# A nanobody against ribosomal protein bS6

The surface this nanobody covers on bS6, a small ribosomal subunit protein from Parafilimonas, has two distinct parts. One is a hydrophobic loop leading into an acidic helix, and the other is a lysine-rich loop running into a strand.

Target sequence: MNNYELMVIFTPVLSDDEFKAVQKKYADFVTENEGSVVHSNPWGLKSLAYPIQKKTTGIYWVLEYSAPSSFNEKLKIQLLRDEQVLRHLVTALDKYAVEYNAKKRSGVPTGIEKVEG

Starting nanobody: EVQLVESGGGQVETGGSLRLSCQASGSVFRIRRPAWFRQRPGKEREFVATIPRTSDTTTYGSSVKGRFTISRDNAKSTVYLQMNSLKPEDTAVYYCYALQKSGDSWGQGTQVTVSS

Numbering is sequential along each chain and follows no antibody scheme. All structures and binding effects here are computed and would need experiments to confirm them.

At the outset, the binder's framework residues Phe37 and Phe47 and its CDR3 residue Tyr97 gather around target Val13. The rest of CDR3 follows the target's lysine-rich loop, where binder Asp104 hydrogen-bonds to Lys54 and Thr56. Each variant edits the current lead, initially this starting design, and is compared with it.

## 1. Thr59Phe + Lys101Val + Ser102Thr + Asp104Leu

These edits, one in CDR2 and three in CDR3, are together predicted to be harmful. In the lead, binder Thr59 rests against target Glu18, Lys101 and Asp104 hydrogen-bond to target Lys54, and Ser102 grazes it. Leucine cannot reproduce the aspartate's side-chain hydrogen bonding near target Thr56, a possible cost. However, the variant has no reliable modelled pose, and no single edit can be blamed.

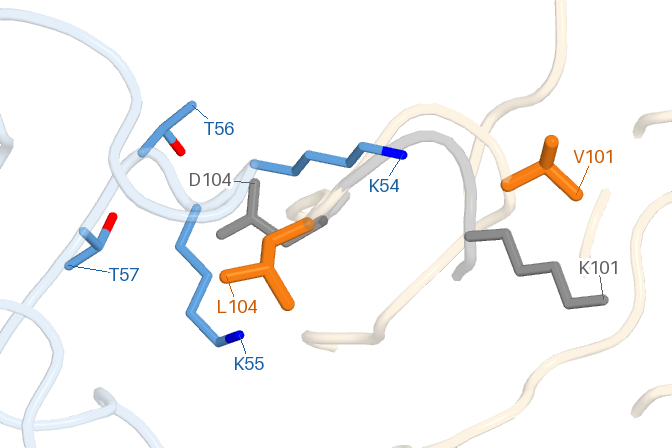
Asp104Leu and Lys101Val on the lead's pose near target Lys54 to Thr57, with old side chains gray, new ones orange and target residues blue. Only one of the repeated predictions is pictured each time, with dashes for its possible hydrogen bonds; the description keeps to bonds found in a majority of the models.

## 2. Arg33Asn

This CDR1 edit is predicted to be harmless, with no real gain either. Arginine only brushes target Val13, whereas asparagine settles against it as the binder shifts. Binder Tyr97 and Leu99 now reach target Thr11, but the salt bridge from binder Glu44 to target Lys46 goes, as do Phe47's contacts with target Val13 and Leu14. The trade appears even, and the lead stays.

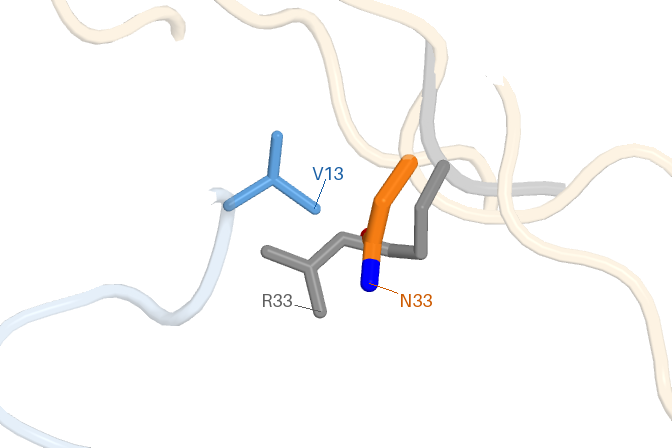
Arg33Asn beside target Val13, with the old binder laid onto the new pose.

## 3. Asp104Pro

Proline at this CDR3 position is predicted to destabilize the complex. The aspartate pairs its backbone with that of target Lys54, lies against Lys55 and hydrogen-bonds to Thr56. Proline has no backbone NH and restricts the loop's shape, which may prevent that close approach, though no dependable pose emerges to show it.

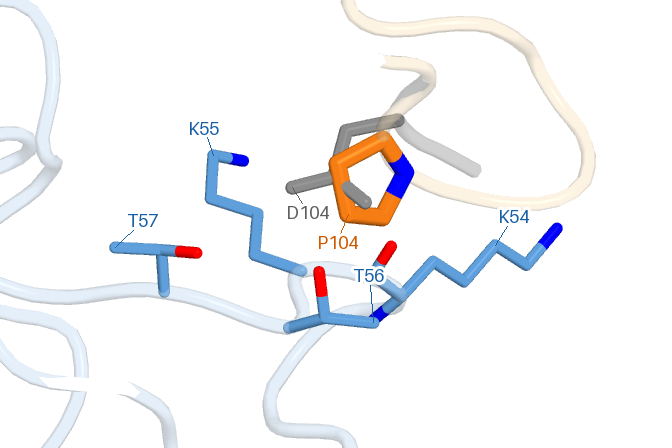
Asp104Pro on the lead's pose, near target Lys54, Lys55, Thr56 and Thr57.

## 4. Arg33Gly

With glycine here, the binder comes out behind in the prediction. Arginine's touch on target Val13 is light, so the old contact explains little, and the variant's placement is uncertain. Since asparagine is tolerated, the cost may come from having no side chain at all or from a floppier CDR1.

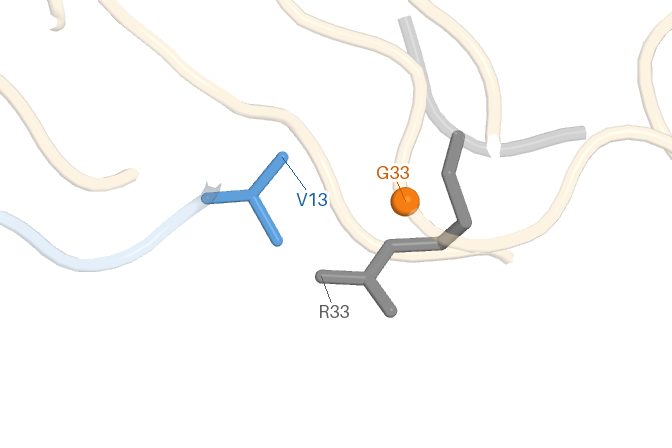
Arg33Gly near target Val13.

## 5. Tyr97Asn

This edit is expected to reduce affinity. The tyrosine, at the base of CDR3, covers target Val13 with its ring. A short polar amide probably makes a poor cover for that hydrophobic side chain, and the model finds no convincing way to dock the variant.

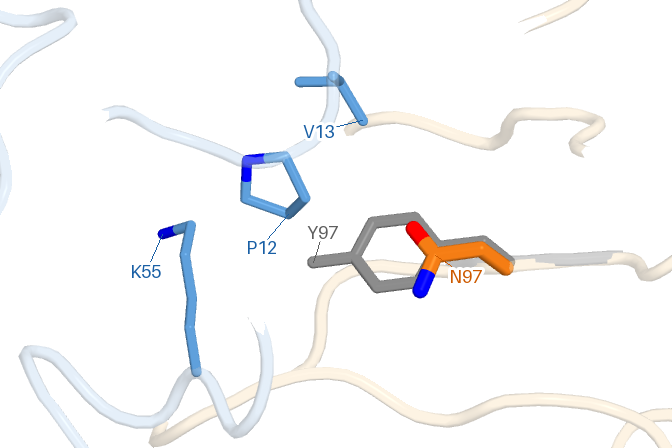
Tyr97Asn on the lead's pose, near target Pro12, Val13 and Lys55.

## 6. Arg33Lys + Tyr97Phe + Gly103Asp + Asp104Glu

The combination is predicted to bind more weakly, and its pose is unresolved. Three edits are conservative: lysine keeps the charge and phenylalanine the ring near target Val13, while glutamate lengthens the acid beside target Thr56. The other replaces a flexible glycine that skims target Lys54. Any of them could contribute, and the starting design remains the lead.

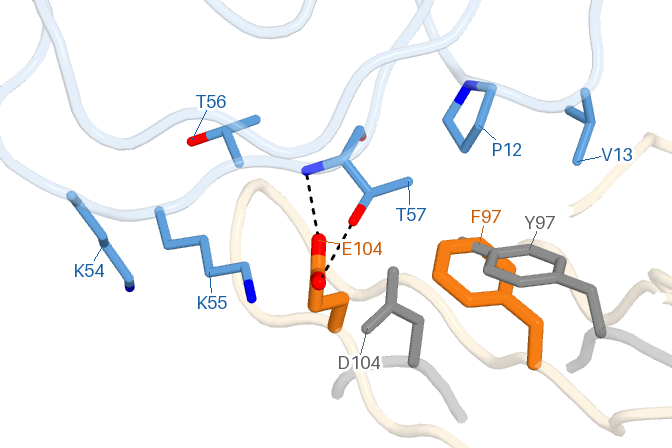
Asp104Glu and Tyr97Phe with target Pro12, Val13 and Lys54 to Thr57.

## 7. Leu99Trp

Tryptophan in this CDR3 position is predicted to be helpful and is carried forward. Leucine lies against target Lys55, while the larger indole reaches lightly toward target Thr11, Pro12 and Leu86. Binder Tyr97 also gains contact with Pro12. The new side chain's contacts are faint, so the benefit may lie in how the two rings jointly cover this largely nonpolar patch.

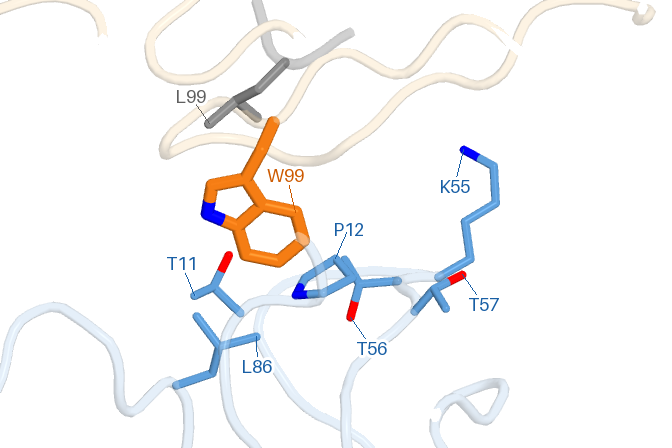
Leu99Trp among target Thr11, Pro12, Lys55 and Leu86.

## 8. Asp104Gly

Removing this side chain leaves predicted affinity about the same. In the current lead, the aspartate only skims target Lys54 to Thr57, and glycine makes no lasting contact. The binder shifts, bringing Trp99 and Lys101 against target Glu83 while Phe47 leaves target Leu14 and Ser15. The acid seems dispensable in this background, but the edit is not kept.

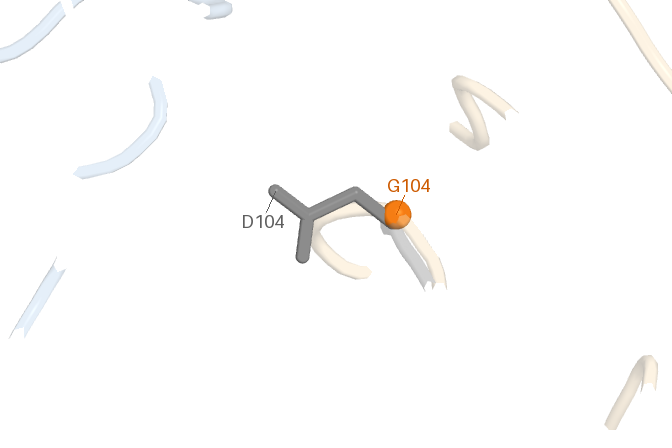
Asp104Gly with the old binder laid onto the new pose and no target residue close enough to draw.

## 9. Tyr97Lys

Lysine here is predicted to be very harmful. The tyrosine now covers both Pro12 and Val13 of the target, and its replacement would put a charge against these nonpolar residues. No trustworthy pose results. Together with the asparagine variant, this suggests that the position needs a broad hydrophobic face.

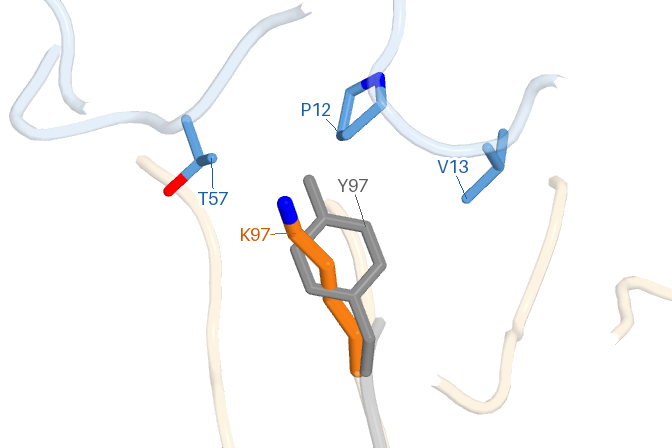
Tyr97Lys on the lead's pose, near target Pro12, Val13 and Thr57.

## 10. Arg33Asn + Ser102Leu

This pair probably comes out behind in the prediction. Asparagine keeps the contact arginine now makes with target Val13, while leucine loses serine's slight touch on target Lys54. In the shifted pose, binder Tyr97 hydrogen-bonds to target Thr11 and Trp99 to the backbone of target Glu83, but Phe47 leaves target Leu14 and Ser15. Similar shifts were neutral earlier, so the contacts offer no clear explanation.

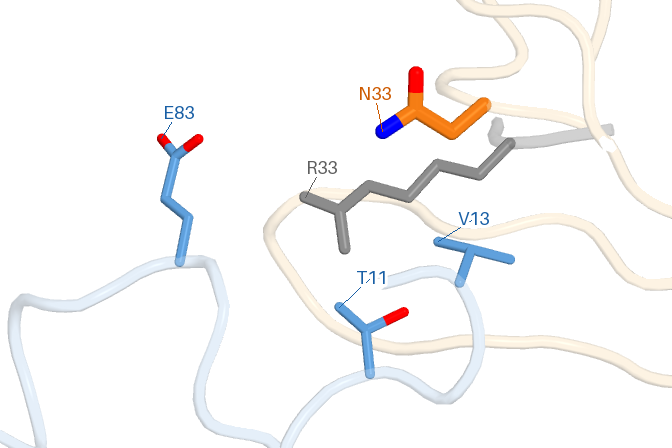
Arg33Asn near target Thr11, Val13 and Glu83.

## 11. Arg30Ser + Thr54Ser + Thr57Ser + Trp99Leu

Together these edits are predicted to destabilize the complex, which no longer takes a well-defined pose. The serines replace binder residues in CDR1 and CDR2 that have no persistent target contact. Trp99Leu withdraws the indole from target Thr11, Pro12 and Leu86. It reverses an earlier gain and is the natural suspect, although the serines could alter loop shape.

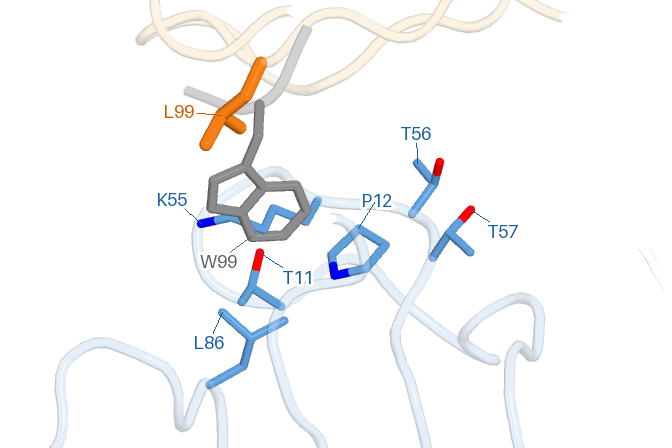
Trp99Leu near target Thr11, Pro12, Lys55 and Leu86.

## 12. Lys101Tyr

The tyrosine variant is predicted to bind more weakly. This CDR3 lysine only grazes target Gln53, and the variant cannot be placed with any certainty. A rigid ring may suit the loop less well than a flexible chain, but the contacts do not settle the matter.

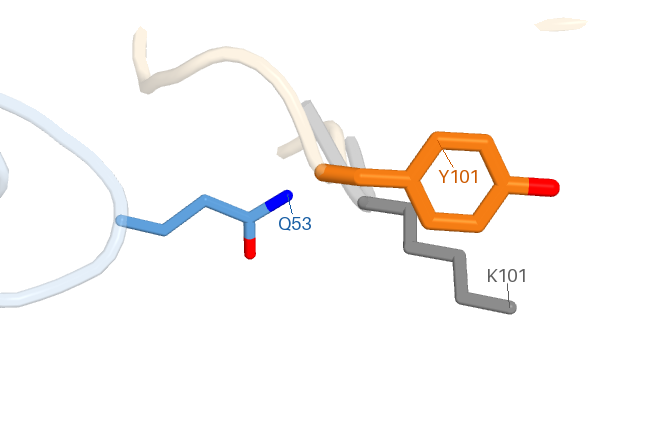
Lys101Tyr on the lead's pose beside target Gln53.

## 13. Arg33Lys + Ser102Asp + Gly103Leu + Asp104Glu

This set is expected to reduce affinity and yields no credible pose. Besides changing the residue against target Val13, it rewrites three consecutive CDR3 residues that lightly touch target Lys54. Extra negative charge might seem suited to a lysine-rich loop, yet it brings no net benefit here. Losing the flexible Gly103 is one possible cause.

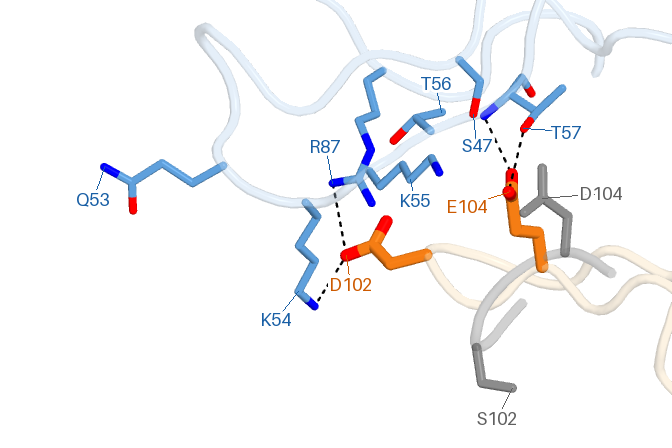
Asp104Glu and Ser102Asp near target Gln53 to Thr57, Ser47 and Arg87.

## 14. Arg33Lys

On its own, this edit is predicted to stabilize the complex greatly, and it enters the lead. Lysine lies against target Val13 just as arginine does, so the contacts do not account for the size of the gain. Its slimmer chain may fit better while keeping the positive charge. The same edit was in variants 6 and 13, where its companions may have masked a benefit.

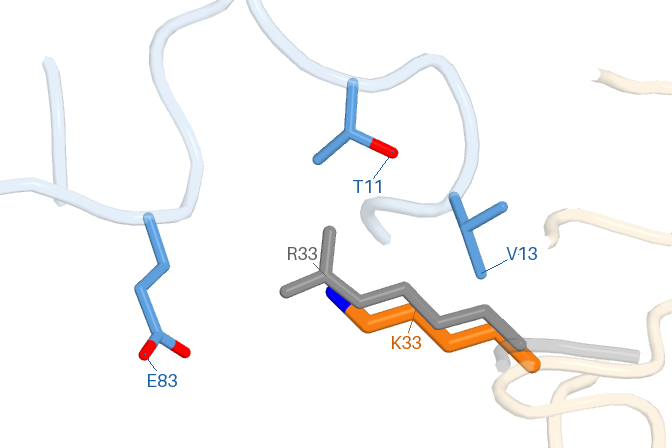
Arg33Lys near target Thr11, Val13 and Glu83.

## 15. Arg32Asp + Pro34Val

The pair comes out ahead in the prediction, and both edits are kept. These CDR1 positions flank Lys33 and make no sustained target contact before or after, but binder Trp99 gains contact with target Val13. Reversing a charge and releasing a proline's constraint may reshape the loop and settle its neighbours, though the two effects cannot be separated.

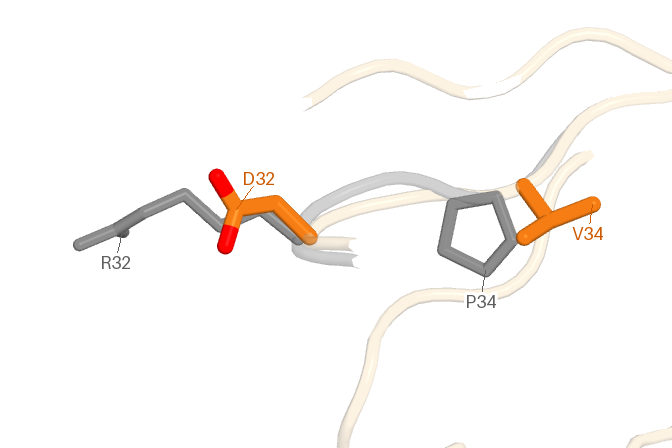
Arg32Asp and Pro34Val, with no target residue close enough to draw.

## 16. Asp56Gly + Thr59Arg + Gln100Leu + Ser102Phe

These edits are together expected to enhance affinity, and all are retained. In CDR2, Arg59 keeps threonine's contact with target Glu18 while adding a salt bridge to it and a hydrogen bond to the target's Val13 backbone. Binder position 56 stays clear of the target.

In CDR3, Leu100 preserves glutamine's backbone hydrogen bond to target Lys55, and Phe102 rests against target Gln53, where serine only brushed Lys54. Binder Lys101 and Gly103 gain backbone hydrogen bonds to Lys55, and Gly103 another to Gln53, although Trp99 loses target Val13. Charge pairing and closer backbone pairing are both plausible causes, but no edit is isolated.

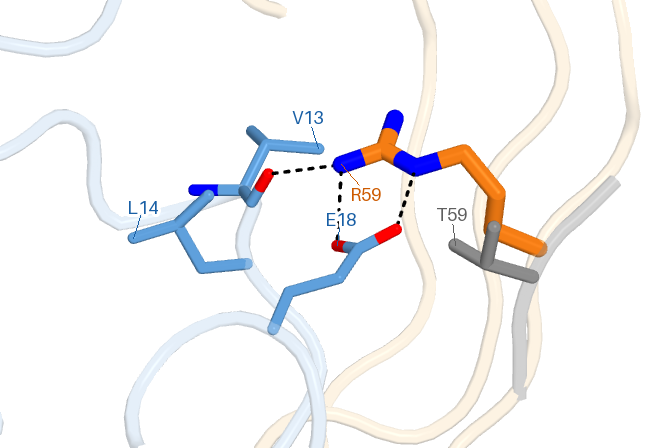
Thr59Arg with target Val13, Leu14 and Glu18.

## The resulting design

Variant 16 is the best design overall, with a confidently modelled interface, and is predicted to bind far more tightly than the start. It carries Arg32Asp + Arg33Lys + Pro34Val + Asp56Gly + Thr59Arg + Leu99Trp + Gln100Leu + Ser102Phe.

Final nanobody: EVQLVESGGGQVETGGSLRLSCQASGSVFRIDKVAWFRQRPGKEREFVATIPRTSGTTRYGSSVKGRFTISRDNAKSTVYLQMNSLKPEDTAVYYCYAWLKFGDSWGQGTQVTVSS

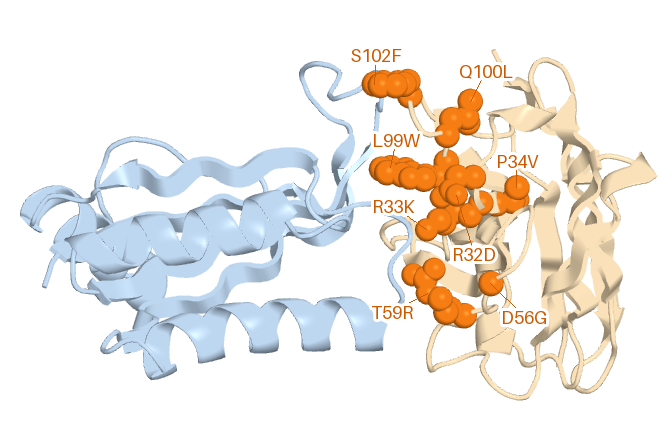
The whole final complex, with the target pale blue, the binder pale orange and side chains that differ from the start as orange spheres.

## What this target wants from a binder

The predictions favor a hydrophobic enclosure for target Pro12 and Val13, built from binder Phe37, Phe47 and Tyr97. Lysine is the preferred residue among those tried at binder position 33, and tryptophan at 99 extends the cover to target Thr11 and Leu86.

Along the target's Gln53 to Thr57 stretch, they favor a CDR3 that offers backbone hydrogen bonds, with lysine at 101 and glycine at 103. Binder Asp104 and Trp106 add polar contacts, although glycine was tolerated at 104. At the edges, the best model pairs binder Arg59 with target Glu18, Ser62 with target Asp16, and Glu44 with target Lys46, though none of these pairings was tested alone.

The predictions argue against a small polar or charged residue at binder position 97, glycine at 33, tyrosine at 101 and proline at 104. Replacing Gly103 also looks risky, though it was only tried alongside other edits.